An isoleucine sits on a strand at the surface of the target, its hydrophobic side chain only a few residues from an arginine and a lysine. The protein is the [ribosomal protein bS18]-alanine N-acetyltransferase of Gammaproteobacteria, and the binder is a helical miniprotein of 63 residues.

Target sequence: MTPLITTSDTINFRSIQDTDLEQVNAVEQRSAEHPWRKAHFADSLKSGYICELAEINGTPVGHCVMMAAAGEASILILTIDKLHQRQGIGRQLLQHMTQKATQSNCNTLLLEVRKSNNKAFNLYLHEGFSEIGIRKNYYPMGNGWEDAIVMAMELGYDDFN

Starting binder: MKEYERRLPAPDLQRLRLAKRLYKLMIERGFPPKEIEDQYQTIEEMAEDYAEKYGLDAEEILF

Every structure and binding effect here comes from computation, and none from experiment.

The isoleucine is the target's I132. At the start, the binder surrounds it with L18, A19 and L22 from helix 2 and M46 from helix 3, while binder Q39 hydrogen-bonds to its backbone. Nearby, binder E35 and D38 form salt bridges with target R135 and K136, respectively. Each mutant makes one change to the template, meaning the best binder so far.

Problem. What happens when Q14R puts a longer, positively charged side chain on helix 2?

Solution. Predicted binding stays about the same. The glutamine lies against target E154 and hydrogen-bonds to it, whereas the arginine only grazes it. Opposite charges close together do not guarantee a salt bridge, and the original hydrogen bond appears dispensable. The template keeps Q14.

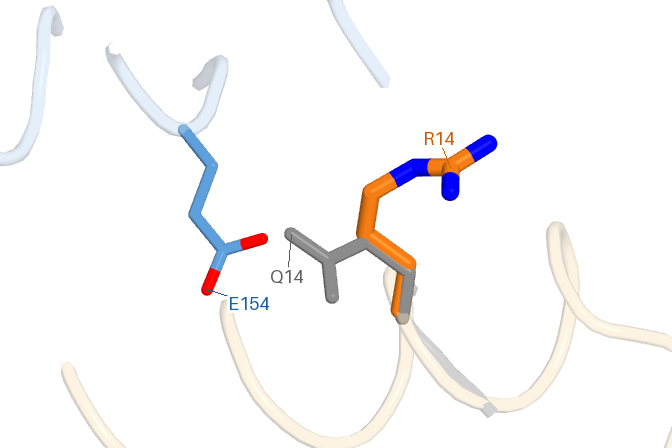
Q14R beside target E154, with the old side chain in gray, the new one in orange and the target in blue. These views use one predicted model apiece and draw its polar contacts as dashes; the text follows the consensus of the predictions, so the two can differ.

Problem. F31Y adds a hydroxyl to a ring in the loop between helices 2 and 3. What does it do?

Solution. It makes no real difference to predicted binding. Either ring just brushes target R135, and the hydroxyl finds no partner on the target. F31 stays.

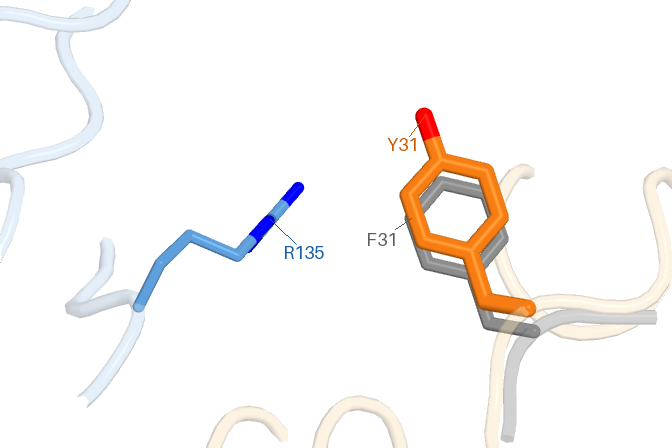
F31Y, shown with target R135.

Problem. How does the design respond to E35K, a charge reversal on helix 3?

Solution. Predicted binding is far weaker. The glutamate forms a salt bridge with target R135, and with lysine in its place the binder can no longer be positioned reliably. Repulsion between the lysine and the target's arginine is a likely cause. The template keeps E35.

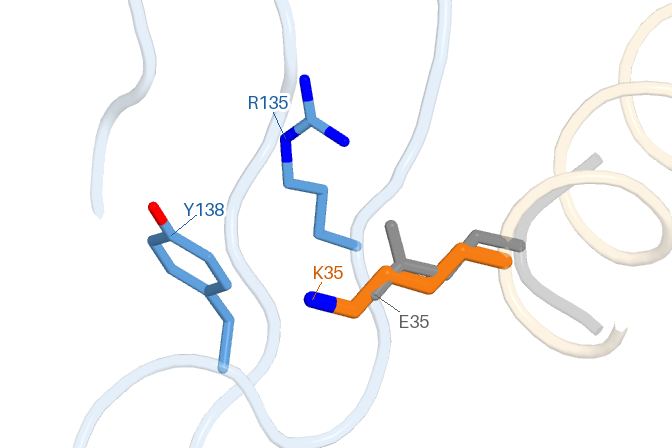
E35K, with target R135 and Y138.

Problem. Also on helix 3, Q41E turns an amide into an acid. What follows?

Solution. Predicted binding is essentially unchanged. The glutamine has no lasting contact with the target, while the glutamate forms a salt bridge with target K136. Such a pair may gain little more than it costs to draw both charges away from water. The change is not kept.

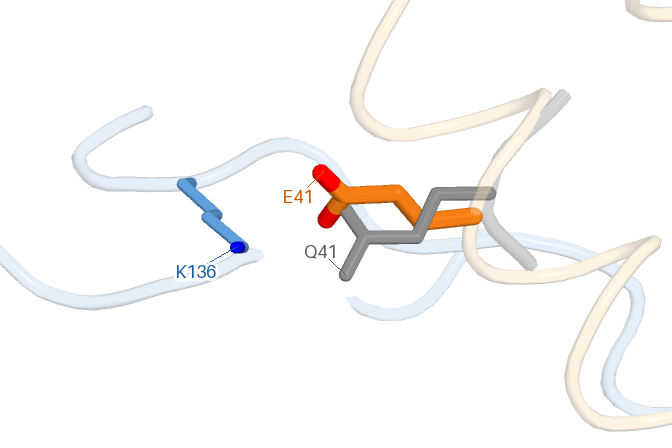
Q41E next to target K136.

Problem. What is the effect of A19V, which adds two methyl groups on helix 2?

Solution. The change is predicted to impair binding. Alanine rests directly against target I132, and the valine mutant has no dependable bound arrangement. The space probably suits only a small side chain, and valine is also less comfortable in a helix. A19 remains.

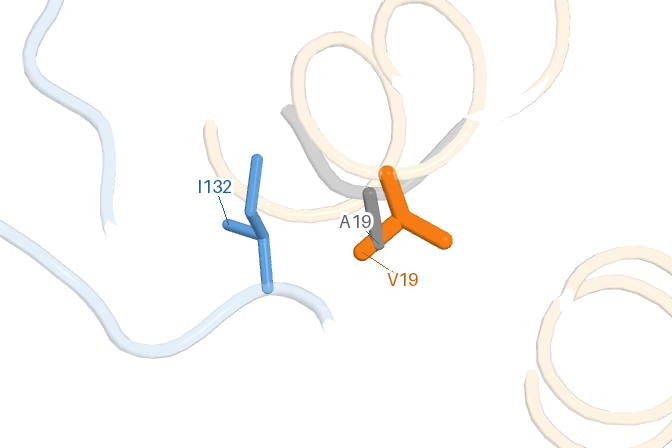
A19V and target I132.

Problem. At the same position, how does the long, flexible side chain of A19R fare?

Solution. Predicted binding is much weaker than the template's. Again the alanine's contact with target I132 gives way to a complex too uncertain to interpret. Arginine is at home in helices, so the two results together suggest that bulk is the shared difficulty. The template keeps alanine.

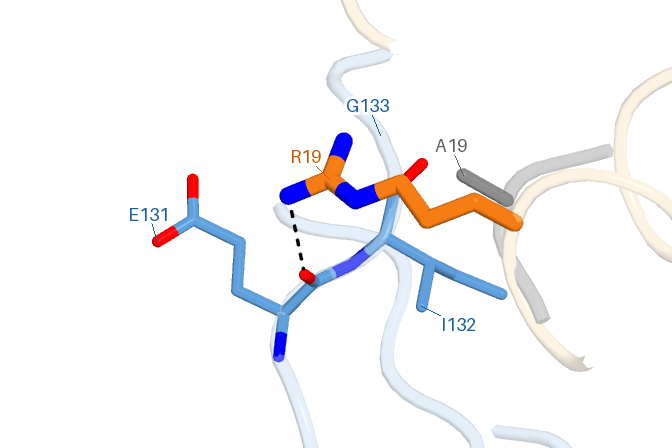
A19R, with target E131, I132 and G133.

Problem. Back on helix 3, what comes of E35Y, which replaces an acid with a neutral aromatic ring?

Solution. Predicted binding holds about level. The salt bridge to target R135 goes, but the tyrosine lies against R135 and Y138. Binder K34 and D38 also gain hydrogen bonds to the backbone of target K136, and binder T42 meets target G133. These contacts may offset the loss, so a negative charge seems optional here even though lysine is poorly tolerated. E35 stays.

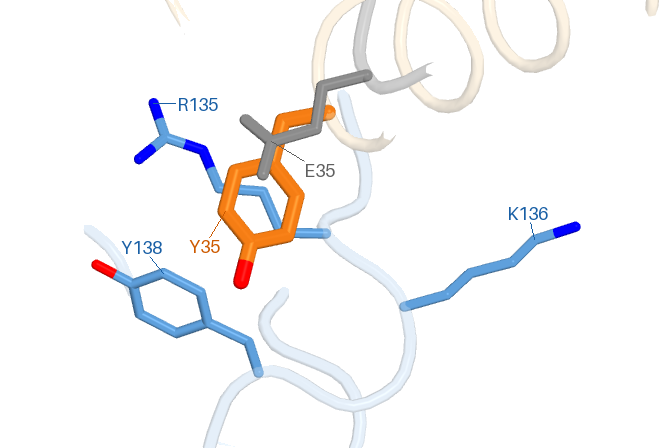
E35Y among target R135, K136 and Y138.

Problem. What happens when L22Y places a larger, aromatic side chain on helix 2?

Solution. Predicted binding is far stronger. The leucine touches target I132 and V150, and the tyrosine keeps both while reaching L110 as well. The ring plausibly covers this hydrophobic patch of strands more completely. Elsewhere, binder L18 leaves target I132 and meets E154, and binder D38 no longer presses against target K136. This mutant becomes the template.

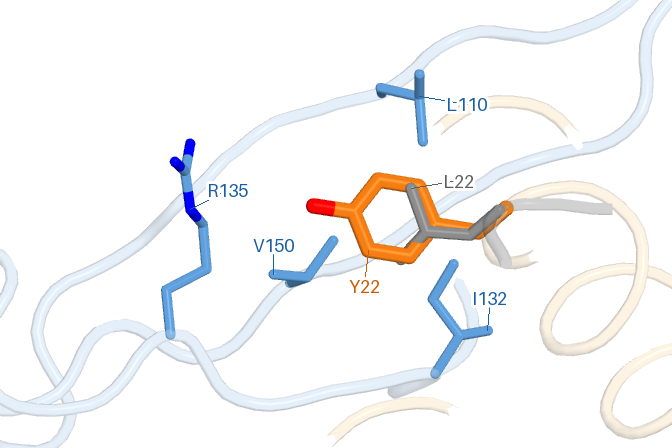
L22Y, with target L110, I132, R135 and V150.

Problem. F31W enlarges the ring in the binder's loop. How does it compare with the template?

Solution. The two are predicted to bind about equally. Tryptophan settles against target R135, which phenylalanine only skims, yet the fuller contact brings no clear benefit. Neither aromatic replacement matters much at this position, and F31 is retained.

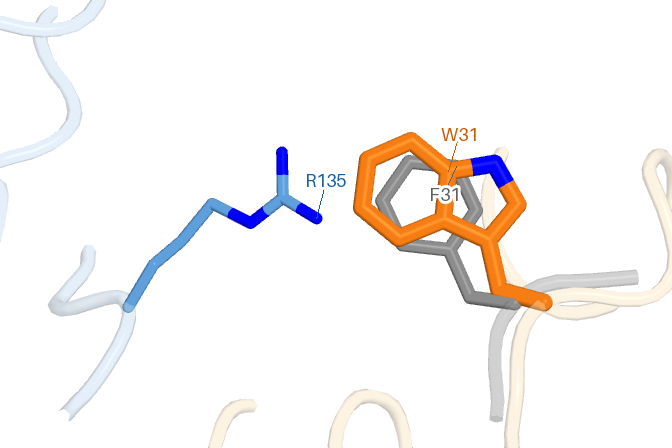
F31W beside target R135.

Problem. What does E35D do, keeping the charge on helix 3 but shortening the side chain by one carbon?

Solution. It leaves predicted binding much as it is. Aspartate preserves the salt bridge with target R135 and also lies against that residue, while binder D38 regains close contact with target K136. The flexible arginine can apparently pair with either acid. The template keeps glutamate.

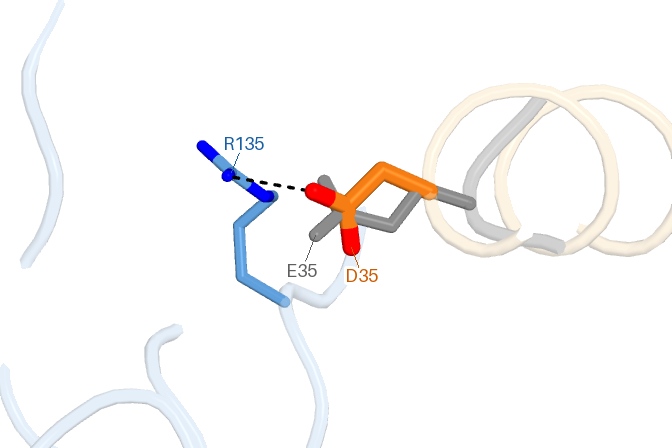
E35D and target R135.

Problem. Farther along helix 3, D49E lengthens an acid. What is the result?

Solution. There is no appreciable shift in predicted binding. Neither acid holds a steady contact with the target. Binder Y22 loses touch with target L110 in this model without evident cost, a caution against crediting the tyrosine's whole effect to that contact. D49 stays.

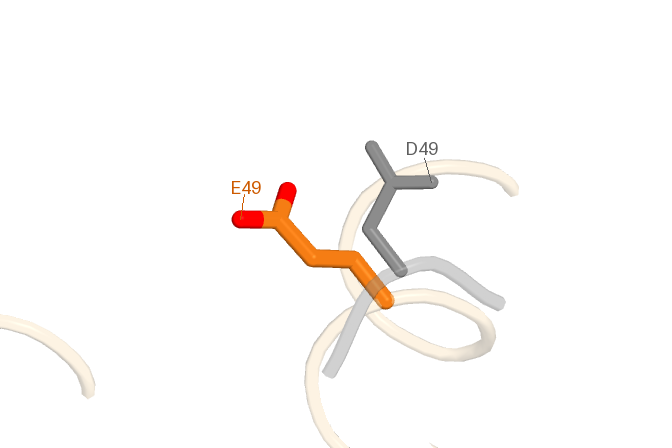
D49E, with no target residue near enough to draw.

Problem. How does the design respond to E28R, a charge reversal on helix 2?

Solution. The change is predicted to improve binding. The glutamate has no stable partner on the target, whereas the arginine forms a salt bridge with target E72. Binder R21 also gains one with target D158. Replacing a negative charge with a positive one near E72 probably turns an unfavorable neighbor into an attractive one. R28 joins Y22 in the template.

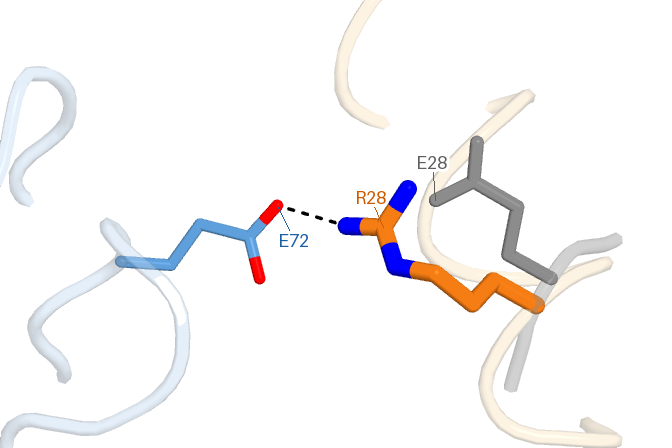
E28R beside target E72.

Problem. L18I keeps the size of a helix 2 side chain and moves its branch point. What should we expect?

Solution. Predicted binding is far weaker. Leucine sits on target A152 and M153, and isoleucine touches these along with I132 and E154. However, binder R21 loses both its contact with target T108 and its salt bridge to D158. A branch next to the backbone may disturb how the helix lies on the strands, despite the wider reach. L18 is kept.

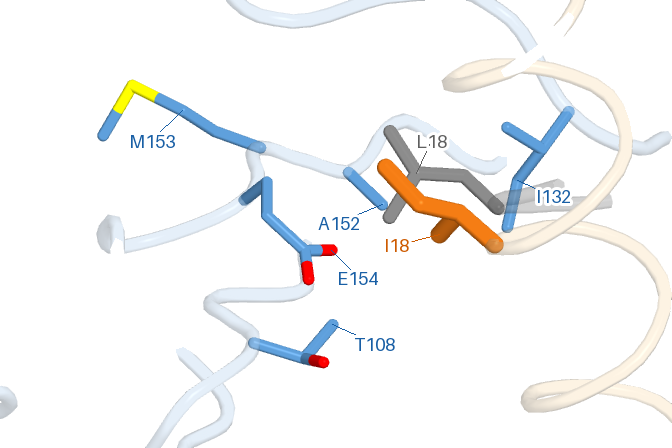
L18I, with target T108, I132, A152, M153 and E154.

Problem. What does the same exchange do two turns along the helix, as L25I?

Solution. Here predicted binding is stronger. Both side chains rest against target E72, and the only other difference is that binder R21 loses its salt bridge to target D158, so the contacts do not explain the gain. They do suggest that losing this bridge cannot alone account for the L18I result. The template now carries L22Y/L25I/E28R.

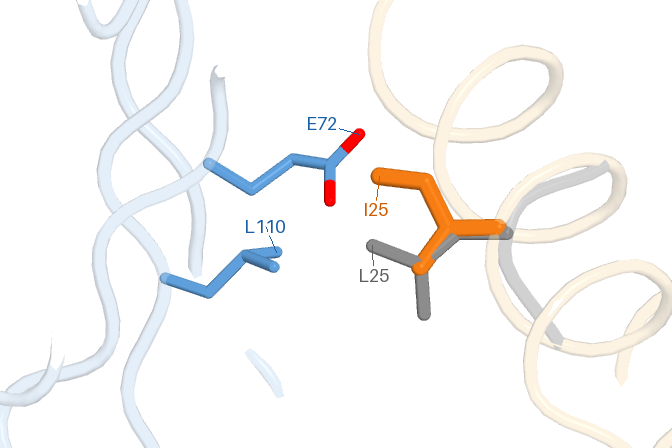
L25I, with target E72 and L110.

Problem. Earlier in helix 2, R15H swaps a long, charged side chain for a compact ring. What happens?

Solution. The change is predicted to impair binding severely. Histidine retains the arginine's contact with target S130 and its hydrogen bond to the backbone of E131, but binder M46 comes away from target I132. That loss, or the loss of arginine's reach and charge, may contribute, although the contacts at position 15 itself offer no explanation. R15 stays.

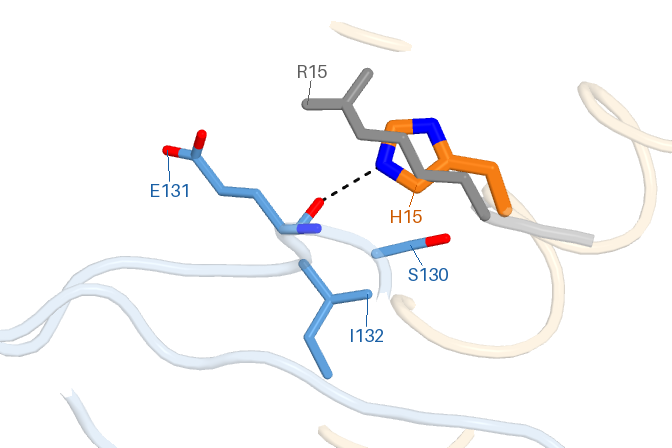
R15H, with target S130, E131 and I132.

Problem. With I25 and R28 now in the template, how does E35D fare on helix 3?

Solution. Predicted binding is again about unchanged. The aspartate keeps the salt bridge and nestles against target R135. Binder D38 gains contact with target K136, while binder A19 loses contact with target I132. The two acids look interchangeable in both backgrounds, and E35 remains.

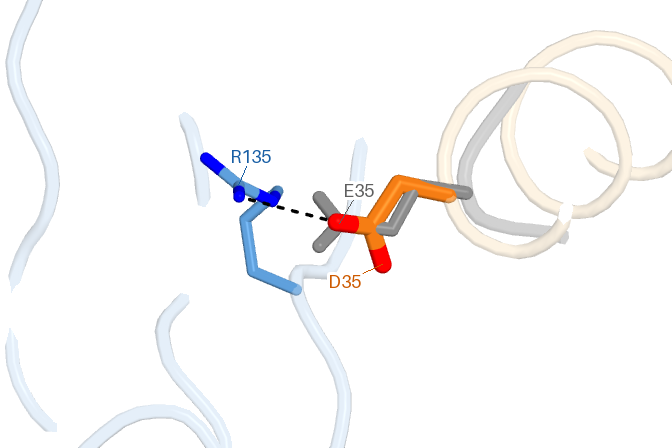
E35D, shown with target R135.

Problem. What is the effect of L18V, a smaller hydrophobic residue on helix 2?

Solution. Predicted binding is weaker. Valine keeps the leucine's contacts with target A152 and M153 and adds E154. Binder R17 also meets E154, and binder Q14 hydrogen-bonds to the backbone of target G128, yet these additions bring no net gain. Valine and isoleucine both branch at the beta carbon, which suggests that this shape fits poorly here. The template keeps L18.

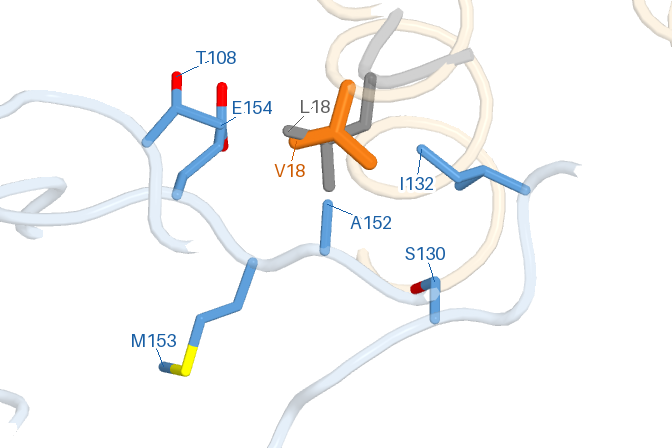
L18V, with target T108, S130, I132, A152, M153 and E154.

Problem. On helix 4, E60D shortens an acid. What does that do?

Solution. Predicted binding hardly moves. Neither residue makes a persistent contact with the target and the charge is conserved, so the interface probably has little to respond to. E60 stays.

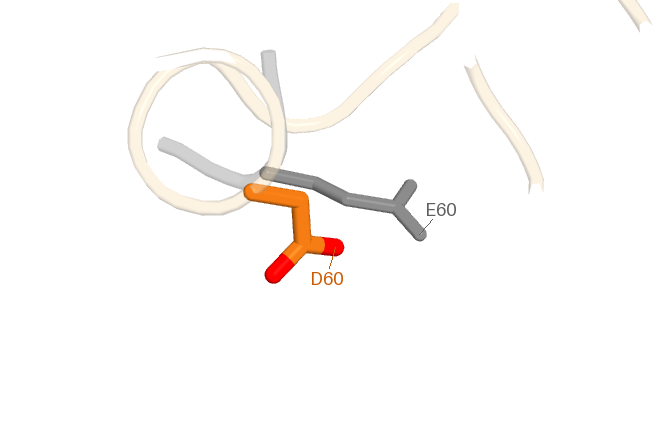
E60D, with no target residue close enough to show.

The best design overall carries L22Y/L25I/E28R, and its predicted binding is far stronger than that of the start, with a confidently modelled interface.

Final binder: MKEYERRLPAPDLQRLRLAKRYYKIMIRRGFPPKEIEDQYQTIEEMAEDYAEKYGLDAEEILF

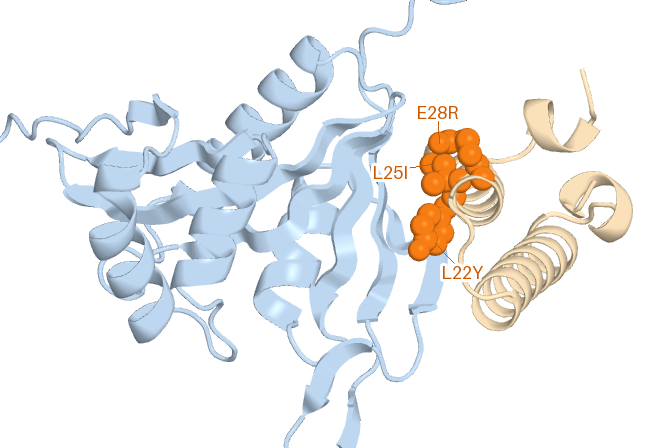
The whole final complex, with the target in pale blue, the binder in pale orange and the side chains that differ from the start as orange spheres.

What, then, does this target want from a binder? The predictions favor a helix fitted closely to the hydrophobic strands around target I132. That means a small alanine at binder position 19, a tyrosine at 22 spanning target L110, I132 and V150, and a leucine at 18 over target A152 and M153. Shape has to be judged position by position, since isoleucine is preferred to leucine at 25. Binder Q39 and M46 also contact I132 in the final model, though no mutant tests them.

Around this center, the predictions favor arginine at binder position 15, beside target S130 and E131, and at 28, where it joins binder R29 in pairing with target E72. Facing target R135, position 35 accepts glutamate, aspartate or tyrosine. The changes tried at 14, 31, 41, 49 and 60 make little difference, even when they add a contact. The predictions argue against larger side chains at 19, beta-branched ones at 18, histidine at 15 and lysine at 35.